User: The target is an ABM domain-containing protein from Chloroflexota, possibly just one domain of it, and the binder is a nanobody.

Target sequence: MYASIRKYYIIPGTLEELLRRVQEGFVPLISQIPGFRAYYVLEVRNDEVLSISIFDTQAGAEESVRRSADWVAKYLDSFLQGLPEIIVGQVRVQSSRMSFQ

Starting nanobody: QVQLVESGGGLVQAGGSLRLSCAASGITLSSWFVAWYRQDPGKQRALVARITTNGVTYYDDSVKGRFTISRDNAKNTVHLQMNSLKPEDTAVYYCNAASFSENIEYWGQGTQVTVSS

Folding the sequences together gives this model.
């Protein structure tokens, strides 16, 4: 199982519209990538947003990075200060409750 | 070969003006995010101003109303007009061009701006 973590610096005051576009436009796209498990977007600070994508395979996680880059370039470019920081890694330890989603 | 070349830095007295230029070769800047960053000794580079492919601008609060970022697409160049300069504006200024779809960025070598009181 693999995780993709993307940290963005956003323009102050754009968070709510950014989140609406992600929920309505990006979530349907990423959820259709084979091996998709979970997707989270965190508000970290006033101008920092972090996304976490969980996939069964490394190929799925890397595909998600590519699709995110294309989607962000098209729909979020005016919301961002610069390129995201990206980390992809293998999940070696996990624990979750099934009722949490 | 992609190259960004900054120019227009130098020494100026407080209250003066400078115009920084970033000229590109190997890419067409009108299709890229372009930003100016500054770097103080011992610190990370900090965003000063940026312009999106659609012309949307952003300025750090410390430079709003004094600095203006603009494109000159005919010359494949982006400018930073720096007015009402203060000693606190002293730094190395870097041009950055970024493509979000390709997750690629390029940096210039930097130009020194020194504002004397």

Where is the site?

Advisor: It spans the target's helical stretch from Val65 to Ser78, the loop from Leu80 to Pro84, strand residue Ile86, and Ile11 and Pro12 in another loop. All structures and binding effects here are computed predictions, not measurements. Numbering runs sequentially along each chain, without an antibody scheme. Edited residues are the binder's, and those they touch are the target's. Each design is compared with the best so far, the working design.

User: In CDR2, Arg50 touches Ile11 and hydrogen-bonds to the backbone of Ser78 and Leu80, while Tyr58 rests on Ile11 and Pro12. Could threonine in place of Arg50 and isoleucine in place of Tyr58 cost the binder some grip?

Advisor: Yes, the predicted grip loosens greatly, and no reliable pose emerges. Both replacements are shorter and probably cannot reach those partners.

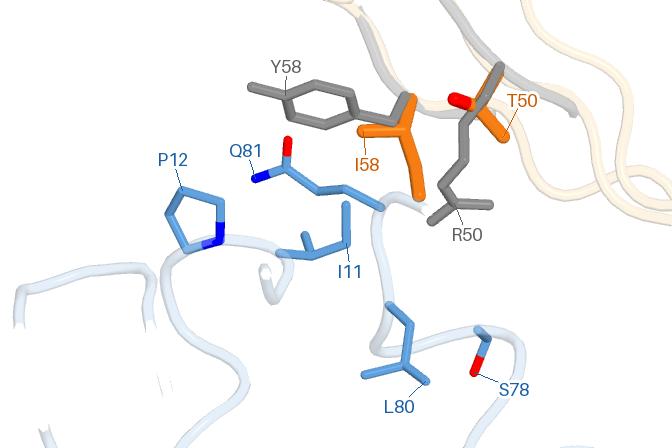
Thr50 and Ile58 overlaid on the earlier pose near Ile11, Pro12, Ser78 and Leu80, with old side chains gray, new ones orange and target residues blue. Throughout, dashed lines are the polar contacts of just the one model drawn; only those that persist from model to model count as bonds in the text.

User: Thr53 hydrogen-bonds to Asp77, and CDR3's Ser101 grazes Ala69, Asp70 and Ala73. How would serine in place of Thr53 and aspartate in place of Ser101 fare?

Advisor: Likely far worse than the working design. The pose becomes uncertain, perhaps because the new carboxylate repels the target's Asp70.

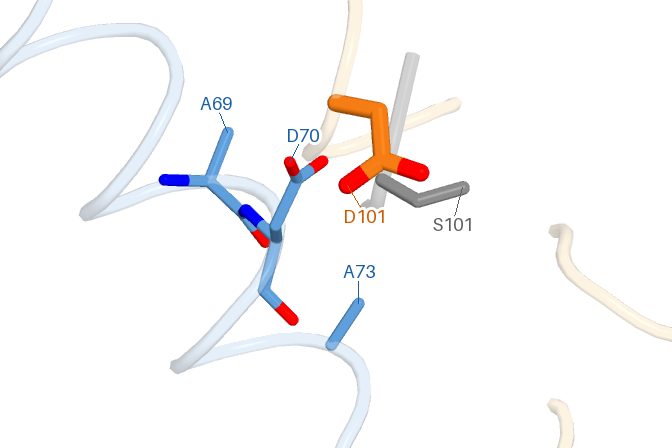
Asp101 with the target's Ala69, Asp70 and Ala73.

User: Val56 leans on Ser78, and Glu105 on Leu83. With histidine in place of Val56 and glutamine in place of Glu105, is binding more or less avid?

Advisor: More avid, the prediction suggests, so both edits carry forward. His56 keeps the Ser78 contact and hydrogen-bonds to Asp77, while Gln105 stays on Leu83. The binder's Thr52 and Asn54 also bond to Asp77, and Asn54 to the Lys74 backbone, though Thr53 loses its bond and Arg50 leaves Ile11. Richer bonding around Asp77 may help, as may shedding a charge beside hydrophobic Leu83.

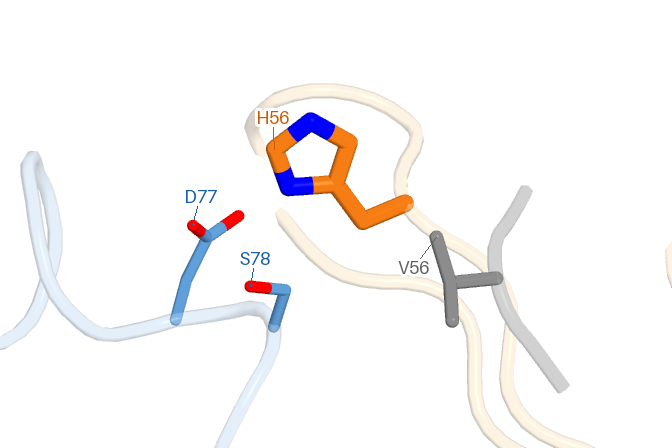
His56 with the target's Asp77 and Ser78.

User: His56 now engages Asp77 and Ser78, and Ile104 brushes Leu83. Could serine in place of His56 and phenylalanine in place of Ile104 weaken the hold?

Advisor: Yes, the modelled hold weakens sharply, with no dependable pose. Serine may be too short to cover Asp77 and Ser78, or the new ring may crowd CDR3.

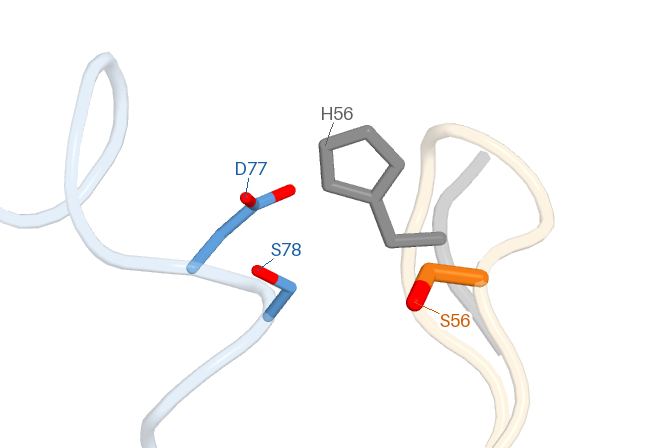
Ser56 with the target's Asp77 and Ser78.

User: CDR1's Phe33 lies against Asp77. Phe100 covers Val72, Ala73, Leu80, Gly82, Leu83 and Pro84, and Ser101 skims Ala69 and Asp70. How would methionine in place of Phe33, leucine in place of Phe100 and alanine in place of Ser101 compare?

Advisor: Likely worse. Met33 only grazes Asp77 and Leu80, Leu100 sits against Ala73, Asp77, Leu80 and Leu83, and Ala101 stays peripheral. The binder's Arg50 gains Gln81, but its Thr52 loses the Asp77 bond and Asn54 the Lys74 bond. Flexible methionine may fill the space less well than a ring.

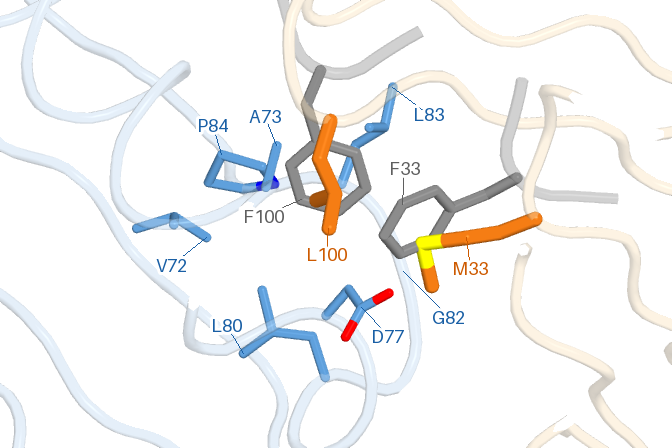
Leu100 and Met33 with the target's Ala73, Asp77, Leu80 and Leu83.

User: Thr53 now has no steady contact, Phe100 covers that same patch, and Asn103 brushes Leu83, Pro84 and Ile86. After serine in place of Thr53, leucine in place of Phe100 and leucine in place of Asn103, does avidity rise or fall?

Advisor: It is predicted to rise, and all three edits join the working design. Leu103 settles against Ala69, Pro84 and Ile86, Leu100 against Ala73, Asp77, Leu80 and Leu83, and Ser53 skims Asp77. The binder's Phe33 spreads onto Leu80, Gln81 and Gly82, while Thr52 and Asn54 again lose those bonds. Ser53 and Leu100 each appear in a poorer design too, so Leu103 burying hydrophobic surface is a plausible, unproven explanation.

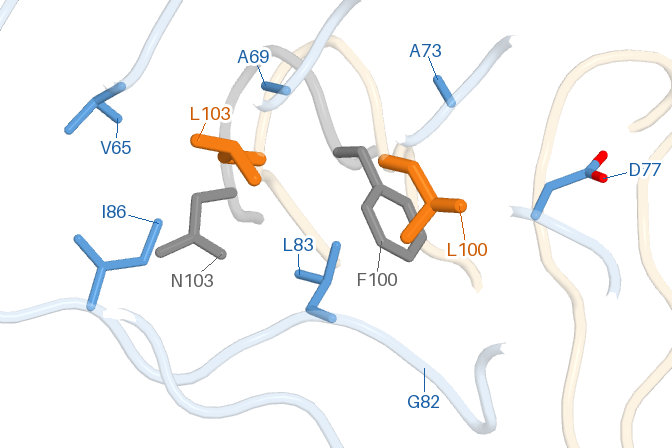
Leu100 and Leu103 with the target's Ala69, Ala73, Leu83 and Ile86.

User: Phe33 spans Asp77 and Leu80 to Gly82, Thr52 meets Asp77, and Ser101 grazes the helix. Could tyrosine in place of Phe33, tryptophan in place of Thr52 and glycine in place of Ser101 loosen the grip?

Advisor: Yes, the computed grip is much looser and the pose unresolved. Added bulk may crowd Asp77, and glycine may make CDR3 floppier.

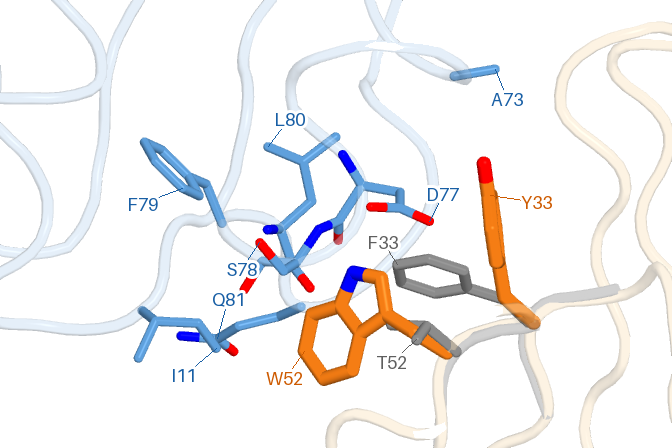
Tyr33 and Trp52 overlaid on the earlier pose near Asp77, Leu80 and Gln81.

User: Arg50 bonds to the Ser78 and Leu80 backbone, and Ala98 touches Leu83. How would the binder do with threonine in place of Arg50 and serine in place of Ala98?

Advisor: Likely much worse. Thr50 bonds to the Gln81 backbone instead, and Ser98 stays on Leu83. A short hydroxyl side chain seems a poor substitute for arginine, which can bridge backbone carbonyls, though serine may also suit Leu83 less.

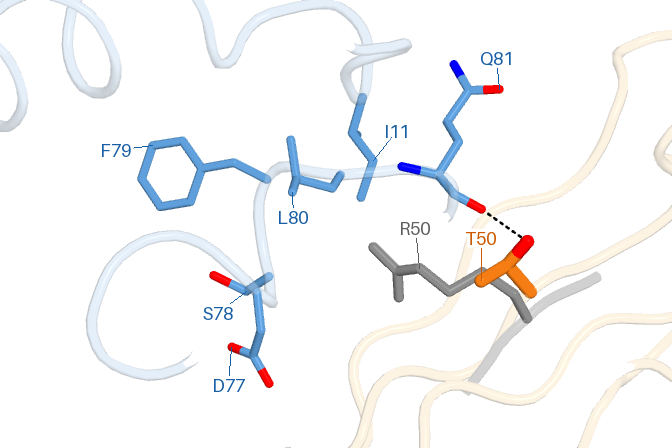
Thr50 with the target's Ser78, Leu80 and Gln81.

User: Arg50 and Ala98 keep those contacts, and Leu103 covers Ala69, Pro84 and Ile86. With tyrosine in place of Arg50, isoleucine in place of Ala98 and phenylalanine in place of Leu103, is binding more or less avid?

Advisor: Far less avid, by prediction, with no trustworthy pose. Tyrosine probably cannot reproduce arginine's bonds, and the larger CDR3 residues may not fit.

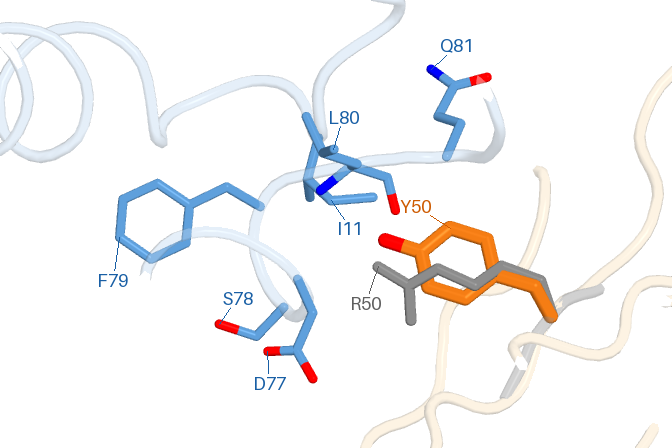
Tyr50 overlaid on the earlier pose near Ser78, Leu80 and Gln81.

User: Ser53 skims Asp77, Tyr58 touches Ile11, Pro12 and Gln81, and Leu100 meets Ala73, Asp77, Leu80 and Leu83. Could threonine in place of Ser53, leucine in place of Tyr58 and phenylalanine in place of Leu100 cost some grip?

Advisor: Yes, a great deal in the model. Leu58 keeps only Ile11, Thr53 grazes Ala73, and Phe100 trades Asp77 for Gly82 and Pro84. The binder's Phe33 loses Leu80 to Gly82, and added bonds from its Arg50, Thr52 and Asn54 to the helix do not compensate. Thr53 and Phe100 both served in earlier working designs, which casts suspicion on losing the tyrosine.

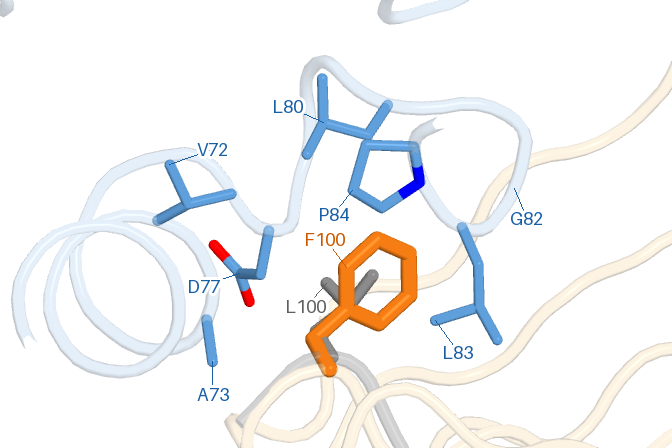
Phe100 with the target's Ala73, Leu80, Gly82, Leu83 and Pro84.

User: Arg50 holds the Ser78 and Leu80 backbone, Tyr58 covers Ile11, Pro12 and Gln81, and Ala98 meets Leu83. How would methionine in place of Arg50, arginine in place of Tyr58 and leucine in place of Ala98 fare?

Advisor: Likely far worse, and no clear pose forms. Methionine has length but no hydrogen-bond donor in its side chain, which may matter here.

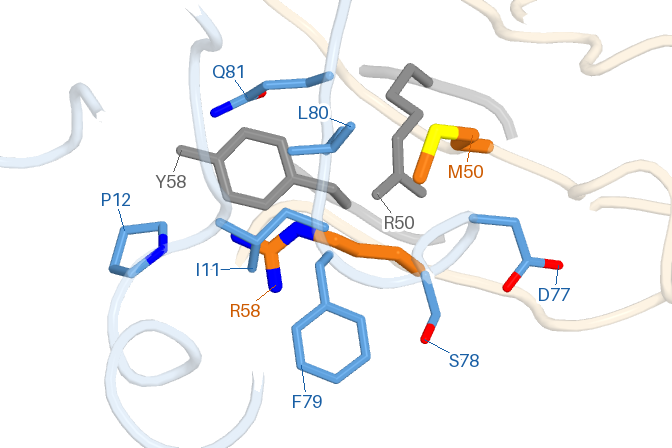
Met50 and Arg58 with the target's Ile11, Pro12, Ser78 and Leu80.

User: Alongside Arg50's backbone bonds, Ser99 brushes Leu83 and Leu103 covers Ala69, Pro84 and Ile86. What do valine in place of Arg50, arginine in place of Ser99 and glycine in place of Leu103 do to avidity?

Advisor: Predicted avidity drops steeply, leaving the pose in doubt. Valine cannot make those bonds and glycine has no side chain to bury, so two anchors probably go at once.

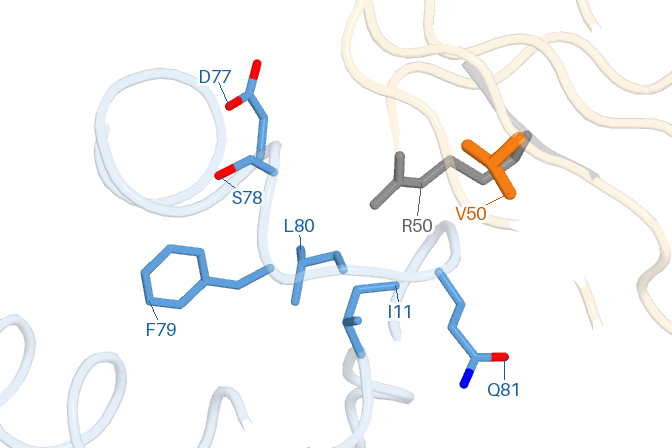
Val50 overlaid on the earlier pose near Ser78 and Leu80.

User: Tyr58 lies on Ile11, Pro12 and Gln81, while Leu100 and Leu103 cover the surface from Ala69 to Ile86. Could glutamate in place of Tyr58, isoleucine in place of Leu100 and arginine in place of Leu103 weaken the hold?

Advisor: Yes, the expected hold is far weaker, with no settled pose. Charges facing largely hydrophobic patches are a likely cause.

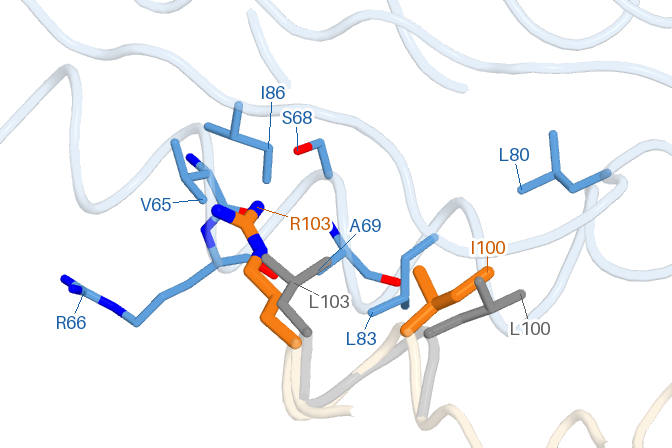
Ile100 and Arg103 overlaid on the earlier pose near Ala69, Leu80, Leu83 and Ile86.

User: Phe33 spans Asp77 and Leu80 to Gly82, Leu103 meets Ala69, Pro84 and Ile86, and Ile104 brushes Leu83. How would leucine in place of Phe33, methionine in place of Leu103 and serine in place of Ile104 compare?

Advisor: Likely much worse, without a credible pose. Positions 33 and 103 stay hydrophobic, so shape may matter, or Ile104 may support CDR3.

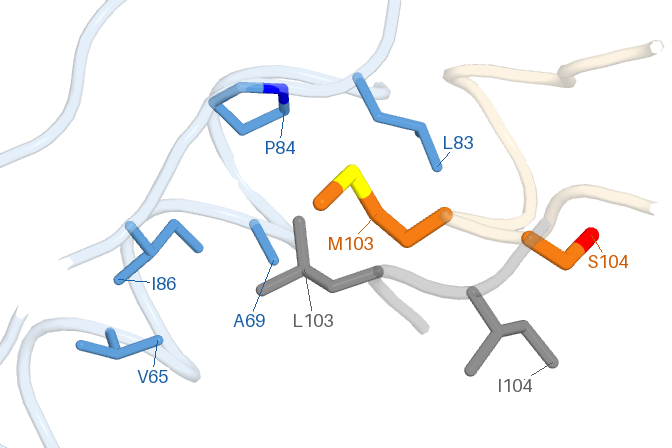
Met103 and Ser104 with the target's Ala69, Leu83, Pro84 and Ile86.

User: Thr52 touches Asp77, and Ser101 grazes Ala69, Asp70 and Ala73. After isoleucine in place of Thr52 and lysine in place of Ser101, is binding more or less avid?

Advisor: Less avid, the model suggests. Ile52 contacts Asp77 and Ser78, but the binder's Asn54 loses its Asp77 bond and His56 leaves Ser78. Lys101 forms no salt bridge with Asp70. Isoleucine may be displacing its neighbours.

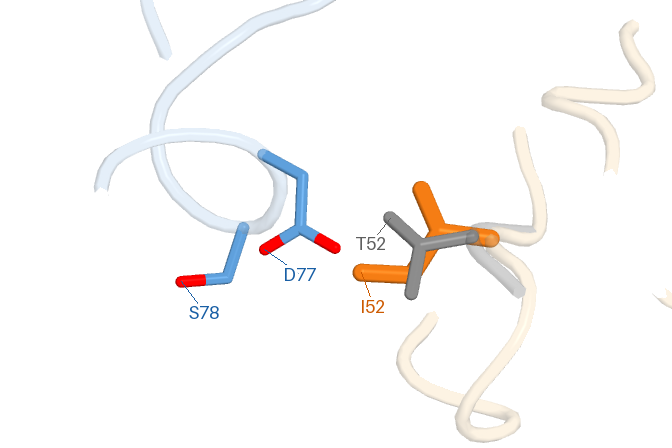
Ile52 with the target's Asp77 and Ser78.

User: Thr52 and Ser101 sit as before, and Leu100 meets Ala73, Asp77, Leu80 and Leu83. Could histidine in place of Thr52, tyrosine in place of Leu100 and arginine in place of Ser101 loosen the grip?

Advisor: Yes, the predicted grip slackens greatly and the pose is unreliable. All three are larger, so crowding is plausible, and tyrosine's hydroxyl may suit the hydrophobic patch poorly.

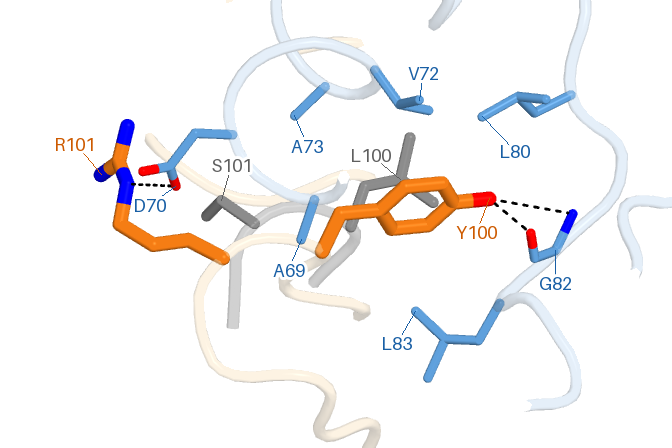
Tyr100 and Arg101 with the target's Asp70, Ala73, Leu80 and Leu83.

User: Asn54 hydrogen-bonds to Asp77, Ser99 brushes Leu83, and Ser101 grazes Ala69, Asp70 and Ala73. How would lysine in place of Asn54, histidine in place of Ser99 and alanine in place of Ser101 fare?

Advisor: Likely better, and all three carry forward. Lys54 lies along Asp77, forms a salt bridge with it and bonds to the Lys74 backbone. His99 and Ala101 remain marginal contacts, so charge pairing is the likeliest reason, though it is not tested alone.

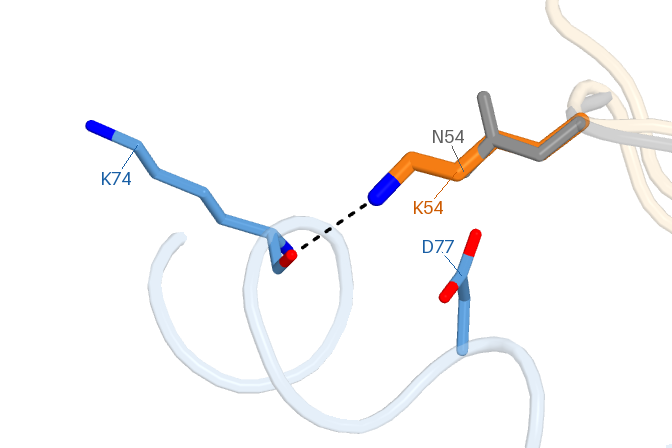
Lys54 with the target's Lys74 and Asp77.

User: Tyr58 rests on Ile11 and Pro12, Ala101 skims Ala69, Asp70 and Ala73, and Ile104 brushes Leu83. With arginine in place of Tyr58, serine in place of Ala101 and leucine in place of Ile104, does avidity rise or fall?

Advisor: It falls sharply in the prediction. Arg58 keeps Ile11 but loses Pro12. Ser101 meets Asp70, Leu104 still only brushes Leu83, and the binder's Thr52 gains contact with Asp77. Losing the ring against Pro12 is the likeliest cost.

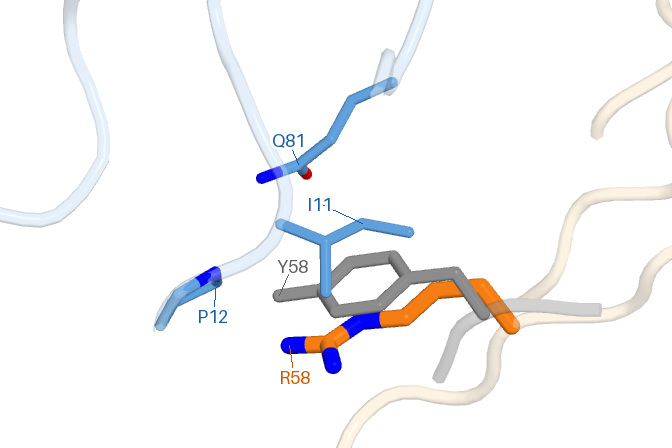
Arg58 with the target's Ile11, Pro12 and Gln81.

User: Which design is best overall?

Advisor: The one carrying Ser53, Lys54, His56, His99, Leu100, Ala101, Leu103 and Gln105. It is predicted to bind far better than the starting nanobody, with a confidently modelled interface.

Final sequence: QVQLVESGGGLVQAGGSLRLSCAASGITLSSWFVAWYRQDPGKQRALVARITSKGHTYYDDSVKGRFTISRDNAKNTVHLQMNSLKPEDTAVYYCNAAHLAELIQYWGQGTQVTVSS

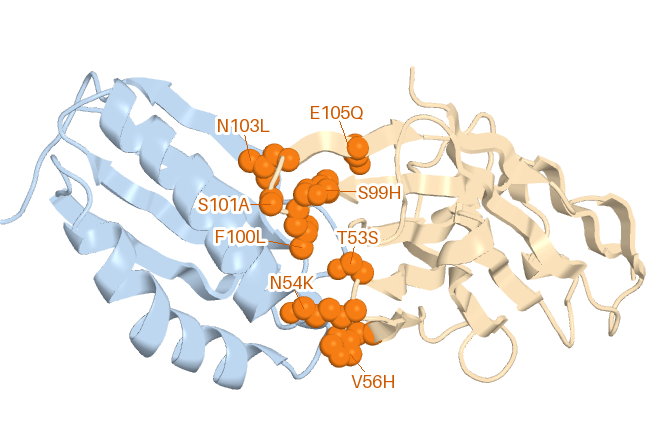
The final complex, target pale blue and binder pale orange, with side chains that differ from the start as orange spheres.

User: What does this target want from a binder?

Advisor: Edits always come in groups, so each position's role is an inference. The predictions favor Arg50 bonding to the target's Ser78 and Leu80 backbone, and Tyr58 covering its Ile11 and Pro12. Every design replacing either fares far worse. Around the target's Asp77 and Ser78, they favor positively charged Lys54, His56 and the ring of Phe33, which also reaches Leu80 to Gly82.

In CDR3, they favor leucines at 100 and 103 for the hydrophobic surface formed by the target's Ala69, Ala73, Leu80, Leu83, Pro84 and Ile86. Small Ala98 and neutral Gln105 flank the target's Leu83, and framework Leu47 meets its Gln81. The predictions argue against extra bulk at binder positions 52 and 98, charge at 58, 101 or 103, and giving up Phe33 or Ile104.